The target is a bacterial protein containing a formylmethanofuran dehydrogenase subunit E domain, and the sequence here may be only part of it. Its site brings together a strand near the C-terminus, a stretch near the N-terminus, and neighbouring helices and loops.

Target sequence: MPFPAFFDDAPAITLFDPLAAFLGAPSDGMIRYGYGDAVRLAGHSCPTVAGAWLMSLAAMAALWPGAVPERGQMRVMMADAQDSGVTGVMAAVAGLVTGAAGAGGFKGIAGRFTRADLLAFGAATGAEMTFQRLDTGCRVAASYHPELVPADPEMRDRLQSLLSGRGDAEDAQRFAQLWQDRVKRILVDHADEPGLIQLTVTA

The starting design, a 74-residue minibinder: SEETTYTIVFLNADDKTYVFMHSNLGFSAWVIDPNTGEVEPIDIGVESAEEWRRYARRMRRELRRRREEERRRR

Computed backbone of the complex, before any changes:
């Protein structure tokens, strides 16, 4: 089995990417991203990847209410430095779905479709992640509070057994299950925790 | 510029994403068909944050139930 079944229950998003349309793949520019795509990018499924996923999707919904968001049409600003804590992981997830890239990103075609310099770190914005729509200037400040969805205490016990070299295959399976159960509660049950993701929009 | 605080809930069902958005400026909901890019607004008929939360919880249960039934038919 490739991914846990609950990945299909996690929020997904469809964006219009004008560069993709221009280059003909997909020819209509419509790209769907699912949580599994963020996991393939990051190499793991964890509360940090899940939180960055939720913040990114929520911000785009707020920037394009009732509409299909445009990939490449927003700047992403991280409060912390790229090498600070989990900031780089969060930025990578946001970059995947928004198209925002750092200095090494796509330089564009004749001044169009530029993705470079849309992702920034160390911004004095006051929020973990801030998303700004380029054509309107509208900003969304997003915060993530995973402590509201605590891990099962058994997870730590299983991990300690495995790290000490005393754990068996059952410990490994149970640890992985408990790890993914928390991610599931974050991604699928976020409606039951209104404070998990909070947005402030400035028009 | 004006600041608005938003609460947004996402629900997946029938291979579509439903978005429910609430702020002090109002309530809105829509569904996006990922295959066509078509967006359909949803008139949820609520006038308060409490009504909105109840609506979102009911819809979440109903859409999850439909998804589970769909999986079992496969």
């Amino acid at each position: 089995m490739p991914f846990p079944a609950f990945f299909d229950d996690a929020p997904a998003i469809t964006l219009f990417d004008p560069l993709a349309a221009f280059l003909g793949a997909p020819s209509d520019g419509m790209i769907r991203y699912g949580y599994g795509d963020a996991v393939r990018l990051a190499g793991h499924s964890c509360p940090t990847v899940a939180g960055a996923w939720l913040m990114s999707l929520a911000a785009m919904a707020a920037l394009w209410p009732g509409a299909v968001p445009e990939r490449g049409q927003m700047r992403v600003m991280m409060a912390d430095a790229q090498d600070s804590g989990v900031t780089g992981v969060m930025a990578a997830v946001a970059g995947l779905v928004t198209g925002a890239a750092g200095a090494g990103g796509f330089k564009g075609i004749a001044g169009r479709f530029t993705r470079a310099d849309l992702l920034a770190f160390g911004a004095a914005t006051g929020a973990e992640m801030t998303f700004q729509r380029l054509d309107t200037g509208c900003r969304v400040a997003a915060s993530y509070h995973p402590e509201l969805v605590p891990a099962d205490p058994e997870m730590r016990d299983r991990l300690q057994s495995l790290l000490s070299g005393r754990g068996d295959a059952e410990d490994a399976q149970r640890f992985a299950q408990l790890w993914q159960d928390r991610v599931k509660r974050i991604l699928v049950d976020h409606a039951d925790e209104p404070g998990l993701i909070q947005l402030t929009v400035t028009a | 510029s004006e600041e608005t605080t938003y609460t947004i809930v996402f629900l997946n069902a029938d291979d579509k994403t439903y978005v429910f958005m609430h702020s002090n400026l109002g309530f809105s909901a829509w569904v996006i068909d990922p295959n066509t890019g078509e967006v359909e607004p949803i008139d949820i008929g609520v006038e308060s944050a409490e009504e909105w939360r109840r609506y979102a919880r009911r819809m979440r249960r109903e859409l999850r139930r439909r998804r589970e039934e769909e999986r079992r038919r496969r």

All structures and binding outcomes here are a model's predictions, not measurements. Each step mutates the parent, meaning the best design so far, and is compared with it.

Q: What happens with R67→K, in the binder's helix?

A: The mutation is predicted to be neutral, so the parent stays. Arginine rests against target D9; lysine does too and adds a salt bridge, while binder R60 gains one with target D189. Both side chains are positive, which may make them interchangeable here.

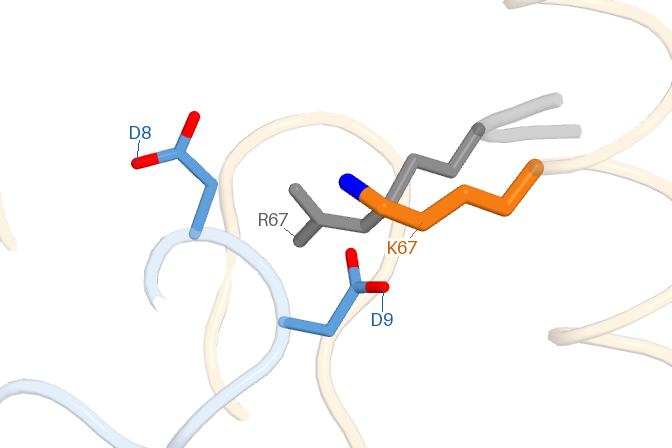
R67→K beside target D8 and D9, with the old side chain gray, the new one orange and target residues blue. Each close-up shows one of several predicted models, with close polar atoms joined by dashes; the text follows the consensus of the predictions, so the two can differ.

Q: What about Y6→N in the binder's first strand, together with I32→V in its third?

A: The pair ranks worse and is dropped. Y6 makes a backbone hydrogen bond with target L199 and leans on V201, while binder I32 has no steady contact. The variant cannot be placed reliably. Asparagine may support strand pairing poorly, but the two effects cannot be separated.

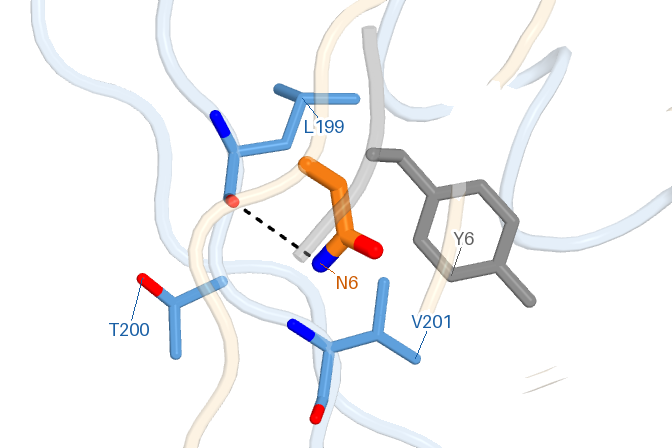
Y6→N with target L199, T200 and V201.

Q: Does E3→V, early in the first strand, change anything?

A: Computed binding stays about level, and E3 remains. Valine touches target T200 just as glutamate does, suggesting that this contact needs no charge.

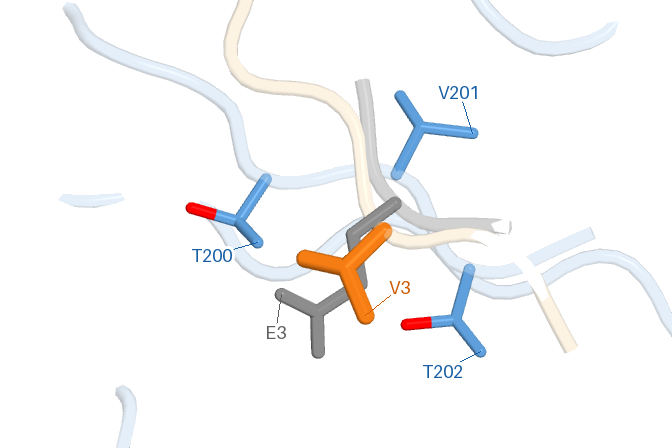
E3→V with target T200, V201 and T202.

Q: How does F10→N, in the first strand, fare alongside I32→W?

A: This variant is less likely to bind, by the model, and is set aside. F10 lies against the nonpolar target residues P11, L57 and A58, whereas I32 has no regular partner. Small, polar asparagine probably suits that patch badly, but the new binding position is uncertain and the bulky tryptophan may share the blame.

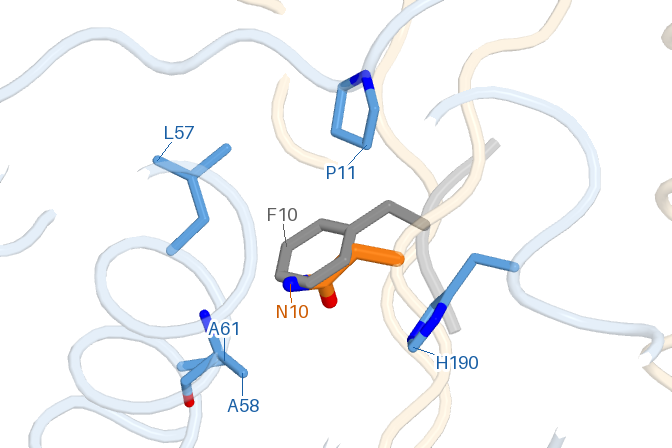
F10→N with target P11, L57, A58, A61 and H190.

Q: What follows from P34→E, in a binder loop?

A: Computed binding goes up sharply, and this becomes the parent. Proline simply touches target R32; glutamate keeps that contact and adds a salt bridge, the likely source of the gain. The first strand also adjusts, with binder F10 leaving target A58 and H190 and meeting I13.

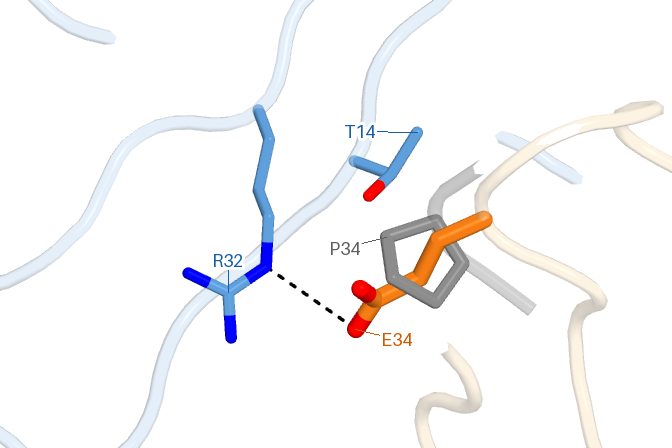
P34→E with target T14 and R32.

Q: And W30→E, in the third strand?

A: It is predicted to be strongly deleterious and is discarded. Tryptophan covers P65 and G66 in a target loop, and with glutamate the model finds no dependable arrangement. A charge may be costly against this uncharged surface.

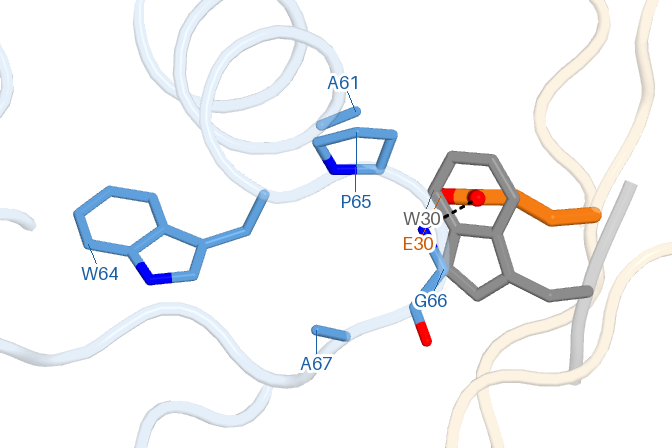
W30→E with target A61 and W64 through A67.

Q: What if the same position takes W30→N?

A: It ranks about the same, and the parent keeps W30. Asparagine still reaches target G66, and binder M21 picks up target P65, though binder I32 loses target V68. The large ring thus seems dispensable, which points to glutamate's charge as the likelier trouble in the previous step.

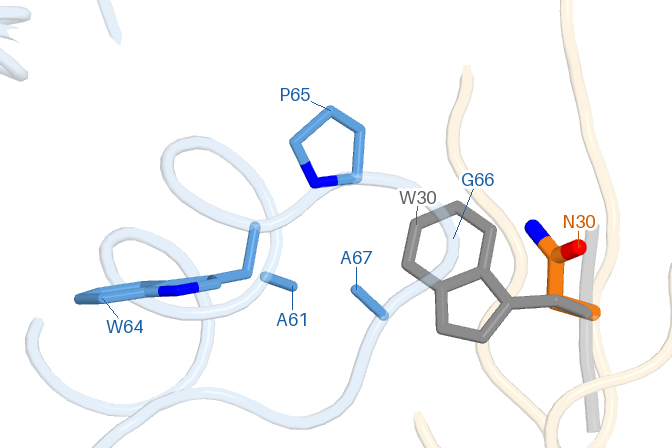
W30→N with target A61 and W64 through A67.

Q: Back in the loop, what does E34→Q do?

A: It is predicted to diminish binding, so E34 stays. Glutamine, similar in size but uncharged, still touches target R32 and adds hydrogen bonds to target A12 and T14, but the salt bridge disappears. The new bonds apparently do not make up for the lost charge pair.

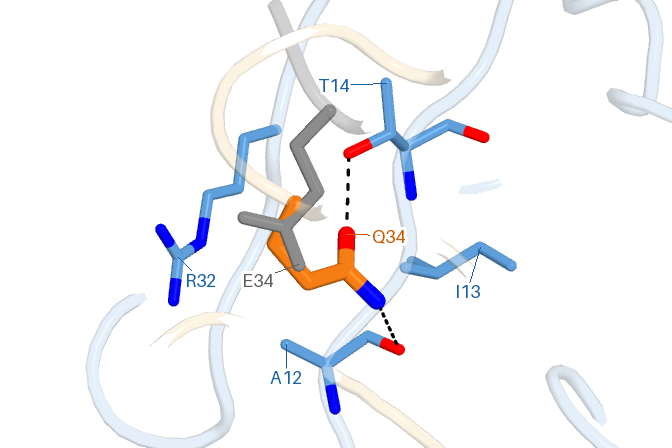
E34→Q with target A12, I13, T14 and R32.

Q: Suppose the first strand takes both V9→F and F10→Y?

A: The pair is predicted to be neutral and is not kept. F9 touches target A191 as well as valine's partner, D192. Y10 retains the ring's contacts with target P11, I13, L57 and A61, adding a hydrogen bond to the L57 backbone. Extra contacts need not improve the ranking.

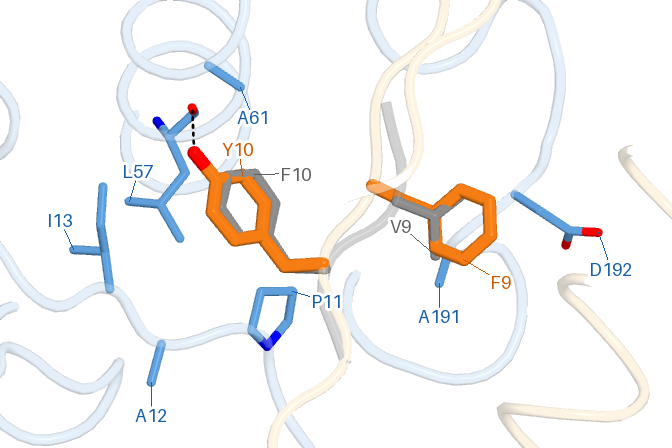
V9→F and F10→Y with target P11, A12, I13, L57, A61, A191 and D192.

Q: Along the same strand, what comes of T5→I with I8→V?

A: Together they are predicted to boost binding, and both pass into the parent. Threonine only grazes target L199 and T200; isoleucine settles against A62, L199 and V201 and pairs with the L199 backbone. The smaller V8 keeps target A58 but gives up A61, A62 and L199.

The strand pairing shifts too: target V201 now bonds to binder E3 instead of T4, and target L199 to binder I5 instead of Y6. Isoleucine plausibly fills nonpolar space that position 8 vacates, though neither mutation can be credited alone.

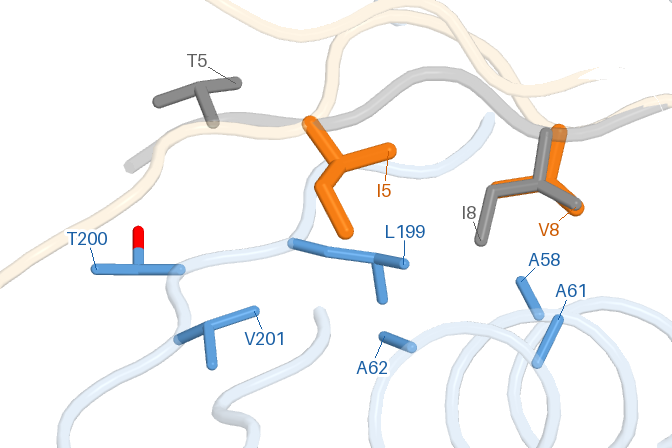
T5→I and I8→V with target A58, A61, A62, L199, T200 and V201.

Q: How does F10→Y do by itself?

A: Computed binding hardly moves, and F10 stays. Tyrosine again covers the same patch as phenylalanine and bonds to the backbone of target L57. The shared aromatic ring appears to matter more than the hydroxyl.

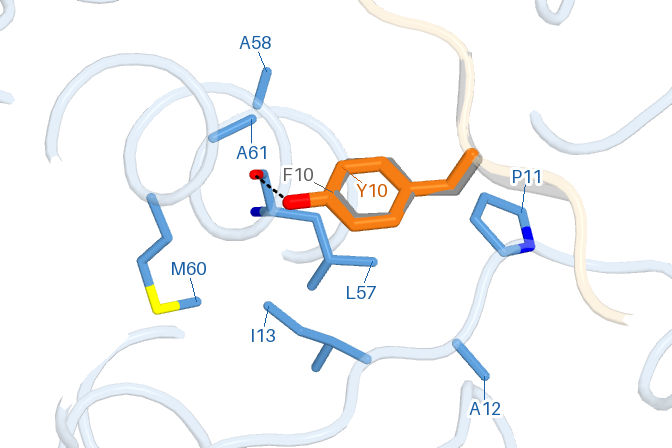
F10→Y with target residues including P11, I13, L57 and A61.

Q: With the strand pairing shifted, what does E3→V do now?

A: It is again predicted to be neutral and is left out. Valine loses glutamate's packing against target V201 but preserves the backbone hydrogen bond, which requires no particular side chain.

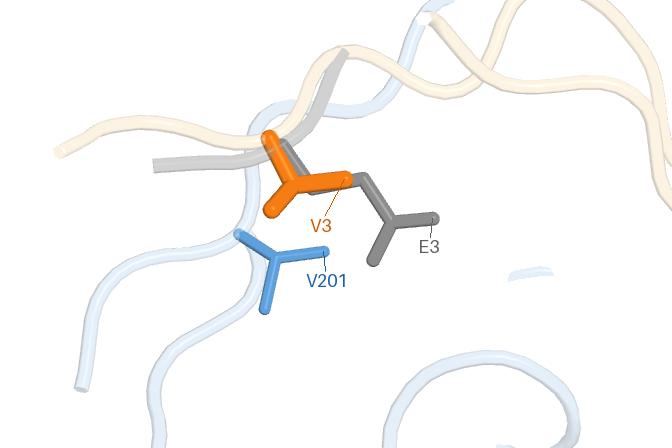
E3→V with target V201.

Q: In the helix, what about combining R53→Y and R67→K?

A: The variant ranks level with the parent, which stands. Tyrosine keeps arginine's contact with target P194 and also reaches D192. Lysine maintains the salt bridge to target D9 and bonds to the D8 backbone, while binder R71 loses its bridge to target D8. These changes may offset one another.

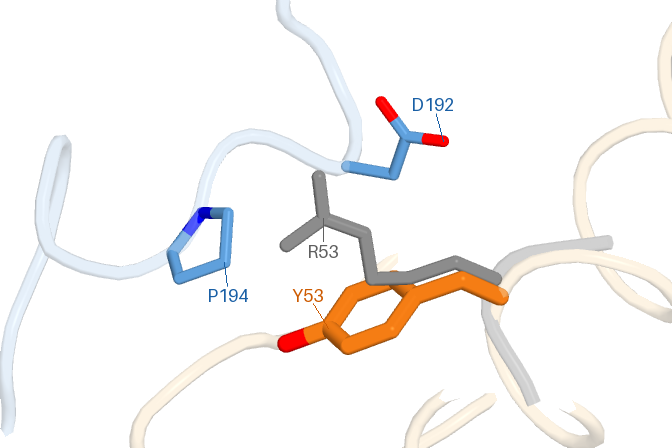
R53→Y with target D192 and P194.

Q: What happens when V8→A in the first strand accompanies E34→L in the loop?

A: Computed binding goes down steeply, and neither is kept. Alanine only brushes target A58, where valine packs. Leucine lies against target A12, I13 and R32 but cannot form a salt bridge. That loss fits the glutamine result, although shrinking position 8 may also contribute.

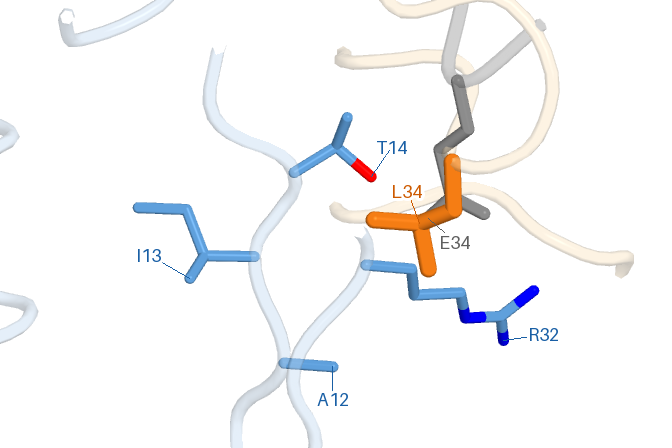
E34→L with target A12, I13, T14 and R32.

Q: What is the effect of A56→V, in the helix?

A: It is predicted to be beneficial and joins the parent. Neither residue steadily touches the target. Elsewhere, binder Y6 gains a backbone hydrogen bond with target G195, and binder R71 loses its salt bridge with target D8. The same changes accompany the neutral R53→Y and R67→K step, so the contacts do not explain this gain.

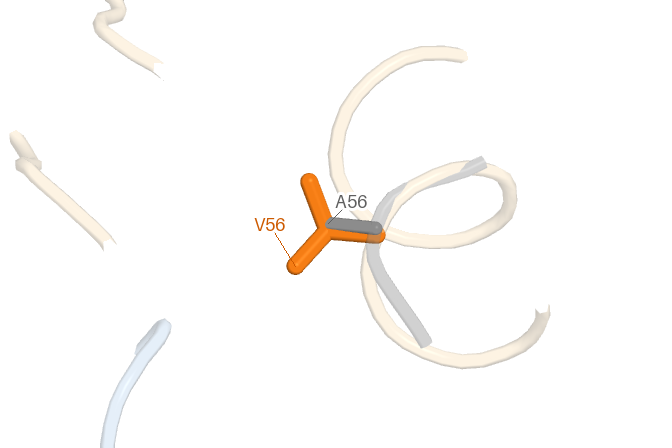
A56→V, with no target residue near enough to be drawn.

The best design overall carries T5→I, I8→V, P34→E and A56→V. It ranks far better than the start, and its interface is predicted with confidence.

Its sequence: SEETIYTVVFLNADDKTYVFMHSNLGFSAWVIDENTGEVEPIDIGVESAEEWRRYVRRMRRELRRRREEERRRR

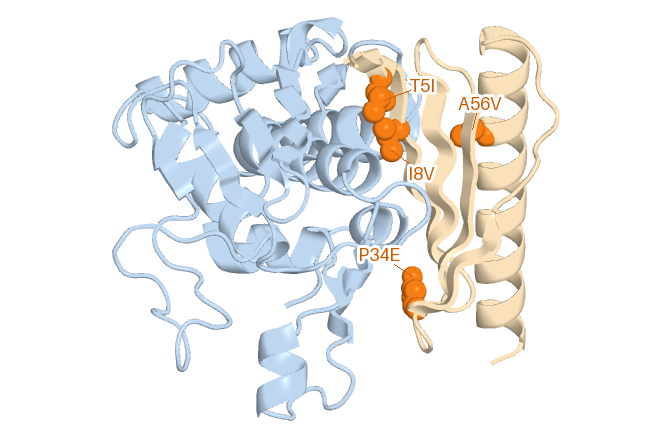
The final complex, with the target pale blue, the binder pale orange and side chains that differ from the start as orange spheres.

For this target, the predictions favor a negative side chain at binder position 34, facing target R32: glutamate outranks both proline and glutamine. They also favor a first strand that pairs its backbone with target L199 and V201, with nonpolar I5 and V8 as a combination. An aromatic ring at binder position 10, phenylalanine or tyrosine, suits the patch around target P11, I13, L57 and A61. Positive side chains on the binder's helix meet target D9 and D192, with arginine or lysine serving at binder position 67, and valine is preferred to alanine at 56 for unclear reasons.

Binder position 3 tolerates glutamate or valine, and position 30 tryptophan or asparagine. The predictions argue against glutamate at 30 and against removing the charge at 34. Less certainly, because each comes with a second mutation, they also disfavor asparagine at 6 or 10 and alanine at 8.